# Fitting a minibinder to a histidine phosphotransferase

The starting design is an 88-residue minibinder that lays two helices against a largely helical face of its target, the histidine phosphotransferase of Qingshengfaniella alkalisoli.

Target: MTNPDLTALLGSRICHDLISPIGAIGNGLELMQMSNTVDGPEAALITESLNNASARIRFYRLAFGSASEGQTLSIHEIKDIFGKLNANEKVKTRVSLTTPLARHNAKLVGLMYLCAETALPYGGTIELTQDASCWSVTATGARLTTNQRAWNALRGDTLPDVTPAQIQFVLLPEAVRQFNRKLSLEISDSVLQLSVT

Starting design: DDDDDDFDDDEIEEIREEIKKLERLRRGLVRAGKKLSEFFDVLKEFDKEEDGDDWFEGGFRLLEMLDLMLLIIERIEELLRELRRRRR

A model of the two together, with the target as the first chain:
Amino acid sequence: MTNPDLTALLGSRICHDLISPIGAIGNGLELMQMSNTVDGPEAALITESLNNASARIRFYRLAFGSASEGQTLSIHEIKDIFGKLNANEKVKTRVSLTTPLARHNAKLVGLMYLCAETALPYGGTIELTQDASCWSVTATGARLTTNQRAWNALRGDTLPDVTPAQIQFVLLPEAVRQFNRKLSLEISDSVLQLSVT
Amino acid sequence: DDDDDDFDDDEIEEIREEIKKLERLRRGLVRAGKKLSEFFDVLKEFDKEEDGDDWFEGGFRLLEMLDLMLLIIERIEELLRELRRRRR
């Protein structure tokens, strides 16, 4: 596991996640050309797929991109990105943030979101909140899945043989350290909370 | 027949021109969608081959490609909005 391997894992993750919405956009546009219509079910599918692809790309820029000092994201942009991420509708996202988010905090929240999402393979809700200088990502579900080795990496363990689906478990601790922050993790039977301060 | 409200030649030509505009917009949408797919295929090929240091090194190239995909998506959205506006 090296830095080149990490970059390749990121590329593989992003390509894998974008295959479906990009394919749906292409197929929908071809159907619309054949039908010569601009309204109806084909147009609705294209619009939905464009929203999903745009939100996923903006999310990956937010979570995986570098965080420059002085940048902020408006609440409108955050709600737009996270509100449109539910491509498969298993996980519902709720944004309860009320102030613009500094770029470093947006990256941390995005990485925490990716970790929390893996705990909900059977669906649930992820809520984004802020209390003073504490940003939290809370996953709630009937049955959480947190017994993976990857979760121990958030507590300091090494994660060998990282897969593309697990890249966030390497990136989050690195970002926490880089930004001189403190990560906390609380897990119960039906609620998981990741927080940074 | 009933029209002789004439649909005078100017009115008929306006309808024909609007149809031509709609066809150009539709073709532009298909081309933009094809470009998005082609660009994504190029990205997938770099991911499948041994990625050399010069393509994904430091993450900068990856972010640049995502920015280009977003621009194409925004163009598709713009063309769709214009098509819907002209249909009224």
């Amino acid at each position: 596991m090296t830095n080149p391997d990490l970059t390749a894992l990121l590329g593989s993750r992003i390509c894998h996640d974008l295959i479906s919405p990009i394919g749906a956009i292409g197929n929908g546009l071809e159907l619309m050309q054949m039908s010569n219509t601009v309204d109806g079910p084909e147009a609705a599918l294209i619009t939905e797929s464009l929203n999903n692809a745009s939100a996923r790309i903006r999310f990956y820029r937010l979570a995986f991109g570098s965080a420059s000092e002085g940048q902020t994201l408006s609440i409108h942009e955050i709600k737009d990105i996270f509100g449109k991420l539910n491509a498969n509708e298993k996980v519902k996202t709720r944004v309860s943030l009320t102030t613009p988010l500094a770029r470093h905090n947006a990256k941390l929240v995005g990485l925490m979101y990716l970790c929390a999402e893996t705990a909900l393979p059977y669906g649930g809700t992820i809520e984004l909140t802020q209390d003073a200088s504490c940003w939290s990502v809370t996953a709630t579900g009937a049955r959480l899945t947190t017994n993976q080795r990857a979760w121990n990496a958030l507590r300091g363990d090494t994660l060998p043989d990282v897969t593309p689906a697990q890249i966030q478990f390497v990136l989050l601790p690195e970002a926490v350290r880089q930004f001189n922050r403190k990560l906390s993790l609380e897990i119960s039977d039906s609620v998981l909370q990741l927080s940074v301060t | 027949d009933d029209d002789d409200d004439d649909f005078d030649d100017d009115e008929i030509e306006e309808i024909r021109e609007e149809i031509k505009k709609l066809e150009r917009l539709r073709r532009g949408l298909v081309r933009a969608g094809k470009k998005l797919s082609e660009f994504f295929d190029v990205l997938k090929e770099f991911d499948k081959e041994e990625d050399g240091d010069d393509w994904f090194e430091g993450g900068f190239r990856l972010l640049e490609m995502l920015d280009l995909m977003l621009l194409i998506i925004e163009r598709i959205e713009e063309l769709l909005r214009e098509l819907r506006r002209r249909r009224r």

Binder helix 1 runs along target C15, I22, L29 and Q33. Helix 2 covers target I14, L50 and I57, and its D67 forms a salt bridge with target R61.

Every structure and effect on binding here is a computer model's estimate, not a measurement. Each design makes swaps in the parent, the best binder so far, and is compared with it. Swapped residues always belong to the binder.

## 1. L29→N

Problem: Binder L29, in helix 1, rests against the target's own L29. What does asparagine do here?

Solution: The swap is predicted to be damaging, so the parent stays. The binder cannot be placed reliably, perhaps because a polar amide is a poor partner for leucine.

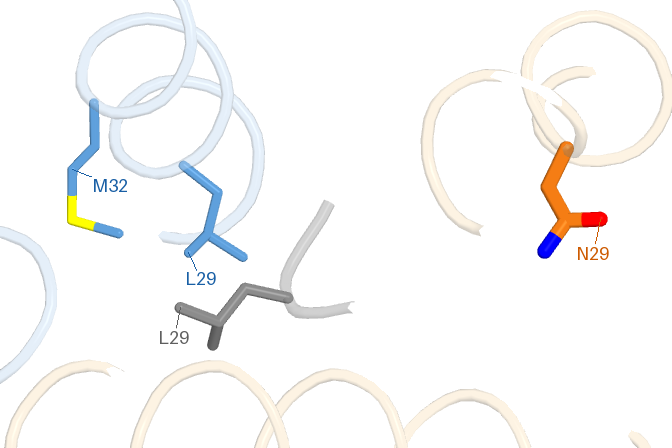
L29→N overlaid on the parent's pose near target L29 and M32, with the old side chain gray, the new one orange and target residues blue. Each close-up shows one of several predicted models, with close polar atoms joined by dashes; some don't hold up in repeat predictions, and the text doesn't count them.

## 2. V30→Y and F40→M

Problem: In helix 1, V30 touches target Q33, while F40 covers target C15, L18, I19 and I22. How do tyrosine and methionine fare?

Solution: Together they are predicted to be advantageous, and this design becomes the parent. Both positions keep their partners. Binder F46, L62 and I73 gain contacts with target T7, G11 and L50 respectively, while binder L43 leaves target C15. Flexible methionine may let the helices settle differently, but neither swap is tested alone.

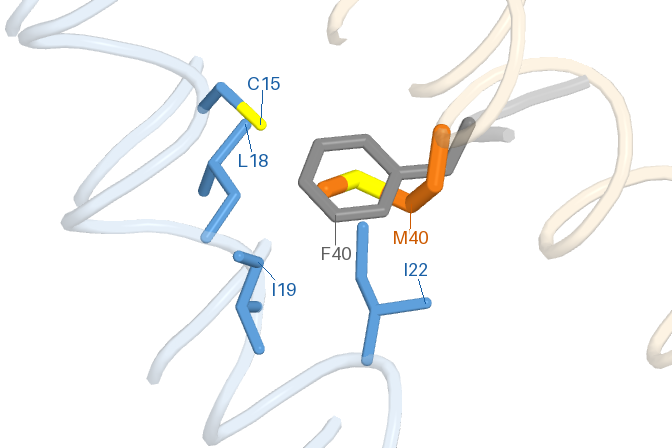
F40→M beside target C15, L18, I19 and I22.

## 3. D47→Y and L83→Y

Problem: Loop residue D47 hydrogen-bonds to target S12, and L83 in helix 2 meets target V38. What if both become tyrosine?

Solution: The pair is predicted to be damaging and is dropped. No dependable pose emerges. The bulky rings may fit poorly, or the aspartate's hydrogen bond may be missed.

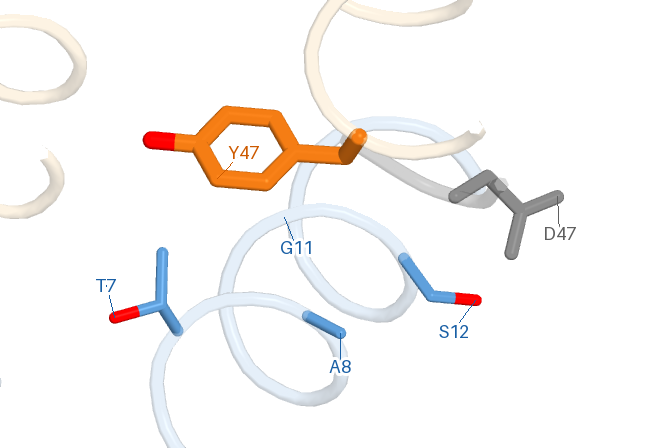
D47→Y near target T7, A8, G11 and S12.

## 4. R26→L

Problem: R26 in helix 1 touches and hydrogen-bonds to target N36. What follows from trading it for leucine?

Solution: Leucine is predicted to be advantageous and is carried forward. The binder shifts, bringing L26 onto target I22, binder I19 onto target L29, and binder E23 onto target G26 and L29. Binder L29, L36 and M40 give up contacts. A nonpolar side chain probably favors this new seating on the target's hydrophobic surface.

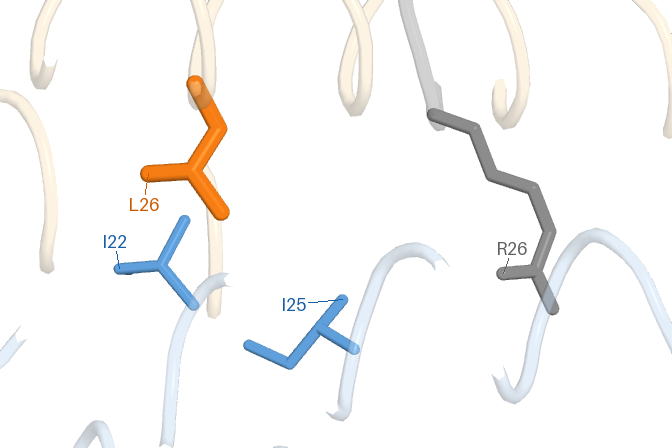
R26→L near target I22 and I25, with the old binder overlaid on the new pose.

## 5. I76→G

Problem: I76 in helix 2 leans on target L50. How does glycine compare?

Solution: It is predicted to be severely damaging, and I76 stays. The binder's position becomes uncertain. Glycine removes the side chain and tends to destabilize helices, so both packing and fold may suffer.

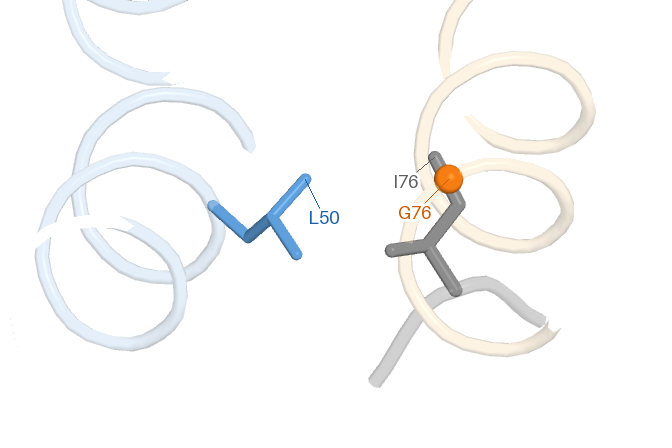
I76→G opposite target L50.

## 6. D67→E and R84→F

Problem: In helix 2, D67 pairs with target R61, while R84 hydrogen-bonds to target T47 and the backbone of V38 and A43. What do glutamate and phenylalanine bring?

Solution: The prediction is a strongly damaging change, leaving the parent in place. There is no trustworthy pose to inspect. Phenylalanine cannot make arginine's hydrogen bonds, and the longer glutamate may misalign the salt bridge. Either could be responsible.

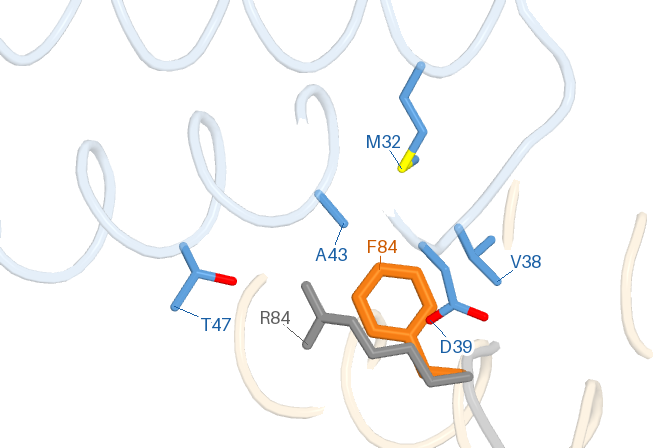
R84→F overlaid on the parent's pose near target V38, A43 and T47.

## 7. F46→L and E77→Q

Problem: F46 in helix 1 now has no consistent target partner, and E77 in helix 2 lies against target L50. What happens with leucine and glutamine?

Solution: This design is predicted to be advantageous and takes over as parent. Q77 retains target L50 and adds a hydrogen bond to target N51, although binder R84 loses its bond to target A43. An amide, able to donate and accept hydrogen bonds, plausibly suits asparagine. L46 still lacks a regular partner but could contribute indirectly.

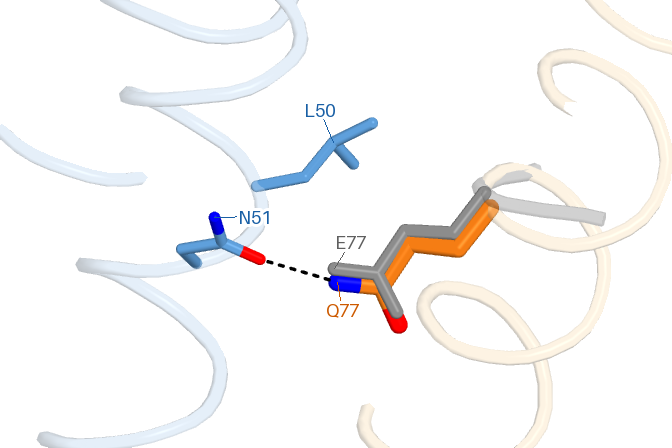
E77→Q beside target L50 and N51.

## 8. R16→S and K34→P

Problem: In helix 1, R16 contacts target N36 and K34 only grazes target C15. How do serine and proline affect the design?

Solution: They are predicted to be highly damaging, and neither is kept. S16 has no lasting contact, while P34 remains marginal. Binder Y30 loses the hold it has by now on target C15 and L18, despite gains along helix 2. Proline may distort helix 1, though the serine could share the blame.

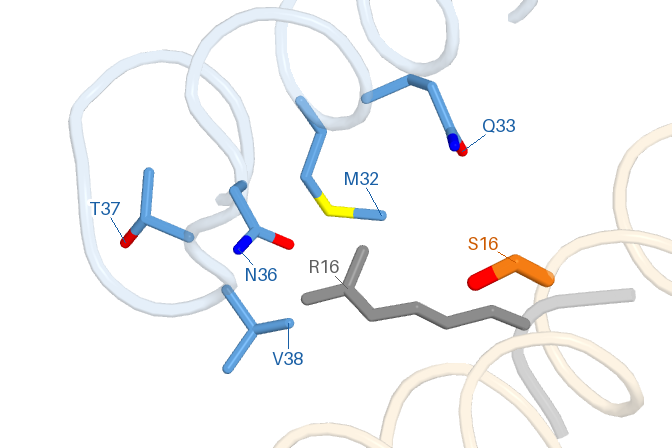
R16→S near target Q33, N36 and V38.

## 9. L80→N

Problem: L80 in helix 2 nestles against target M32 and I46. What does similarly sized asparagine do?

Solution: The parent stands, as the swap is predicted to be very damaging. No clear binding arrangement is found. These nonpolar neighbors probably cannot repay the cost of stripping water from an amide.

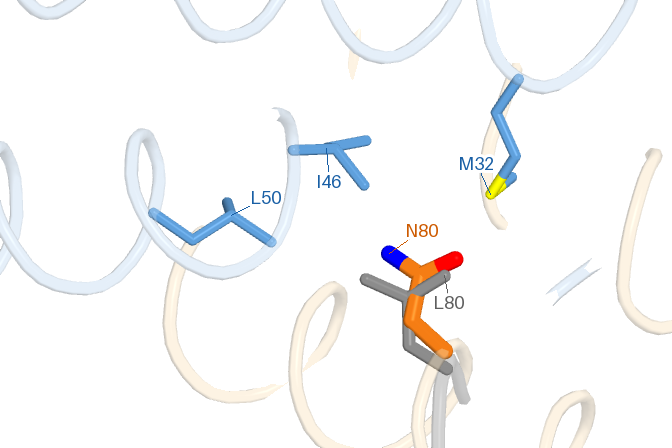
L80→N overlaid on the parent's pose near target M32, I46 and L50.

## 10. L66→F and L70→E

Problem: In helix 2, L66 contacts target I14, I57 and R61, and L70 contacts target S54 and R58. How are a ring and an acid received?

Solution: The combination is predicted to be severely damaging and is discarded. Its pose is unresolved. Phenylalanine may crowd the site, or glutamate may sacrifice more packing than any attraction to target R58 repays.

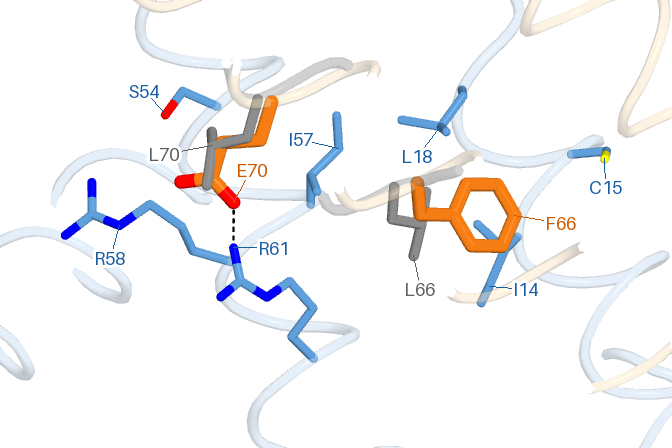
L66→F and L70→E among target I14, S54, I57, R58 and R61.

## 11. Y30→R and W55→V

Problem: Y30 in helix 1 covers target C15, L18, I19 and I22 and hydrogen-bonds to the C15 backbone. W55 in helix 2 touches target P4. What do arginine and valine change?

Solution: The predicted effect is damaging, so the parent is retained. R30 keeps the packing without the hydrogen bond, and V55 makes no persistent contact. Binder S37 also loses its bond to target S12, and binder K44 leaves target D5. These losses may add up, but cannot be assigned to one swap.

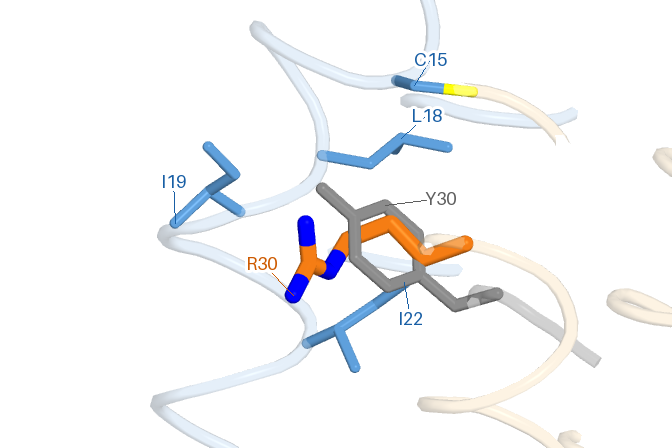
Y30→R against target C15, L18, I19 and I22.

## 12. D67→N and L80→M

Problem: On helix 2, D67 forms its salt bridge with target R61, and L80 meets target M32 and I46. What comes of two conservative swaps?

Solution: They are predicted to be strongly damaging and are not adopted. N67 makes a hydrogen bond in place of the salt bridge, and M80 trades target M32 for A43. The lost charge pairing is a plausible cause, as is the altered packing.

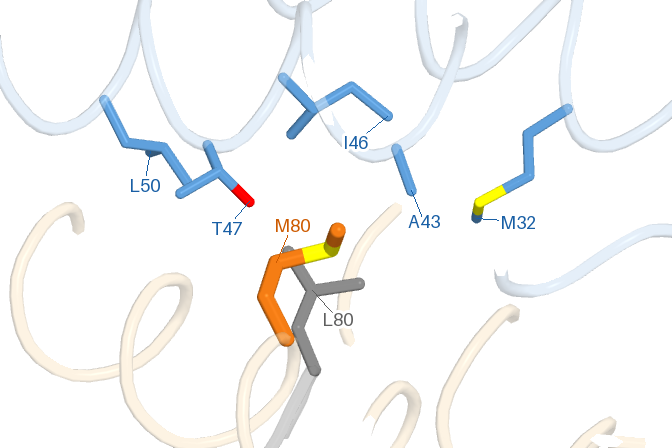
L80→M near target M32, A43 and I46.

## 13. S37→E

Problem: S37 in helix 1 sits against target G11 and hydrogen-bonds to the backbone of target S12. How does glutamate fare?

Solution: Glutamate is predicted to be damaging, so serine remains. E37 still bonds to target S12 but leaves G11, while binder K44 gains a salt bridge with target D5. The contacts do not clearly explain the result, though a small residue may fit better so near the target backbone.

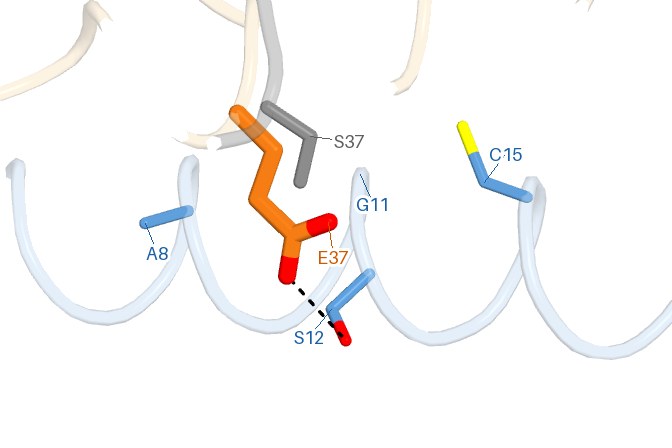
S37→E beside target A8, G11, S12 and C15.

## 14. Y30→R and L62→F

Problem: Y30 occupies the target patch of C15, L18, I19 and I22, and L62 in helix 2 touches target G11. What if arginine is paired with phenylalanine?

Solution: The pair is predicted to be tolerated, with about the same result as the parent, which stays. R30 preserves both the packing and the backbone hydrogen bond, and F62 also reaches target T7. Contacts elsewhere come and go. Comparison with design 11 suggests that arginine can stand in for tyrosine, with the outcome depending on the accompanying swap.

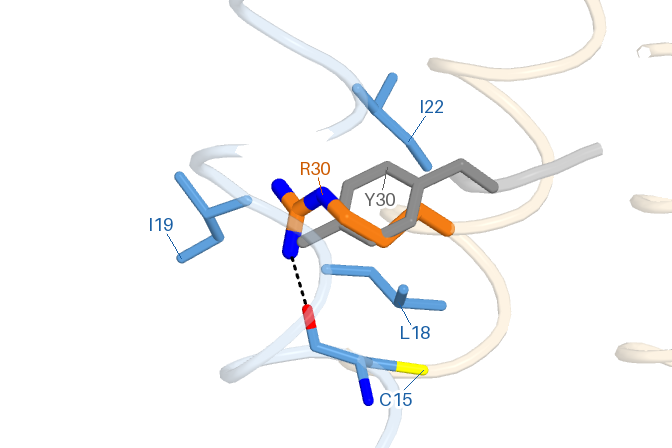
Y30→R with target C15, L18, I19 and I22.

## 15. L70→N and L83→H

Problem: Along helix 2, L70 rests on target S54 and R58, and L83 on target V38. What do more polar side chains do?

Solution: This design is predicted to be highly damaging and is set aside. The binder finds no convincing placement. Lost hydrophobic packing at either position is a likely reason.

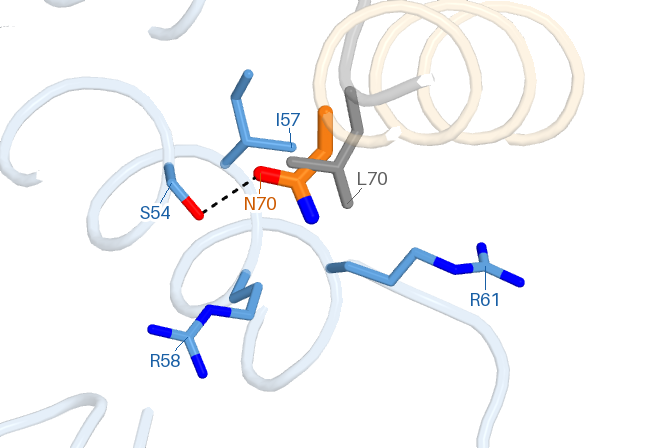
L70→N near target S54, I57, R58 and R61.

## 16. W55→V and L63→W

Problem: In helix 2, W55 contacts target P4, while L63 merely brushes target I14, F64 and G65. What happens when one shrinks and the other grows?

Solution: The swaps are predicted to be advantageous, and both are kept. W63 spreads across target L10, I14, Y60, R61, F64 and G65. V55 touches target P4 and T7, and binder F56 gains target N3 and P4, though binder L66 loses target I57 and R61. The large ring probably fills underused space. W55→V also appears in design 11, which hints that W63 drives the gain, but no design isolates it.

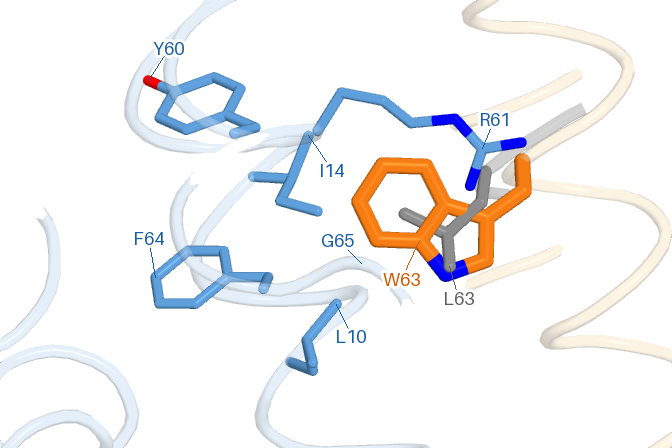
L63→W among target L10, I14, Y60, R61, F64 and G65.

## 17. G33→K and I76→G

Problem: G33 in helix 1 lies at the fringe of target C15, and I76 in helix 2 meets target L50. How do lysine and glycine fare together?

Solution: The pair is predicted to be very damaging, and the parent holds. The pose is too uncertain to read. Glycine at 76 may suffice to explain this, as in design 5, leaving lysine's effect unknown.

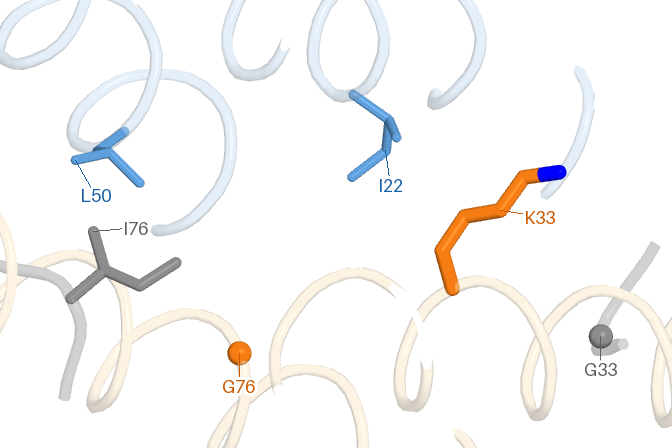
G33→K and I76→G overlaid on the parent's pose near target I22 and L50.

## The resulting binder

Design 16 is the best overall and is predicted to bind far better than the start. It carries R26→L, V30→Y, F40→M, F46→L, W55→V, L63→W and E77→Q, and its interface is modelled with confidence.

Final design: DDDDDDFDDDEIEEIREEIKKLERLLRGLYRAGKKLSEFMDVLKELDKEEDGDDVFEGGFRLWEMLDLMLLIIERIQELLRELRRRRR

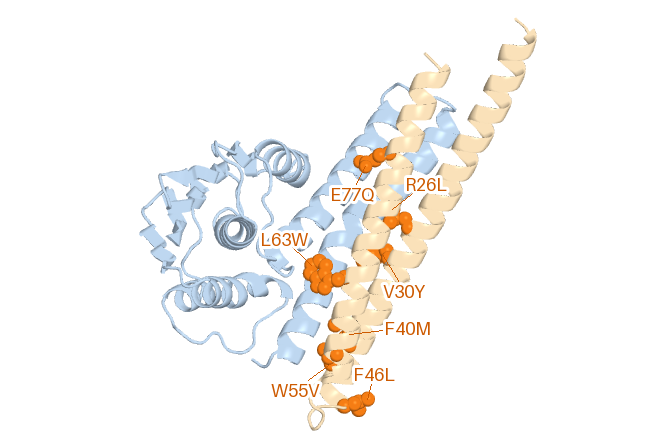
The final complex, with the target pale blue, the binder pale orange and side chains that differ from the start as orange spheres.

## What this target wants

The predictions favor a long hydrophobic face on binder helix 2. It runs from a large aromatic at 63, against target L10, I14, Y60 and F64, through binder L66, M69, L70, I73, I76, L80 and L83. On helix 1, they favor leucine at 26 against target I22 and I25, and a residue at 30, such as tyrosine, that covers the target's C15 patch and bonds to its backbone.

The favored polar contacts are specific: small S37 with target S12, acidic D67 with target R61, the amide of Q77 with target N51, and R84 with target T47 and the V38 backbone.

Single swaps argue against glycine at binder position 76, asparagine at 80, glutamate at 37 and, in the starting pose, asparagine at 29. Paired swaps give less certain warnings against proline within helix 1, polar residues at 70, and replacing binder D67, L83 or R84.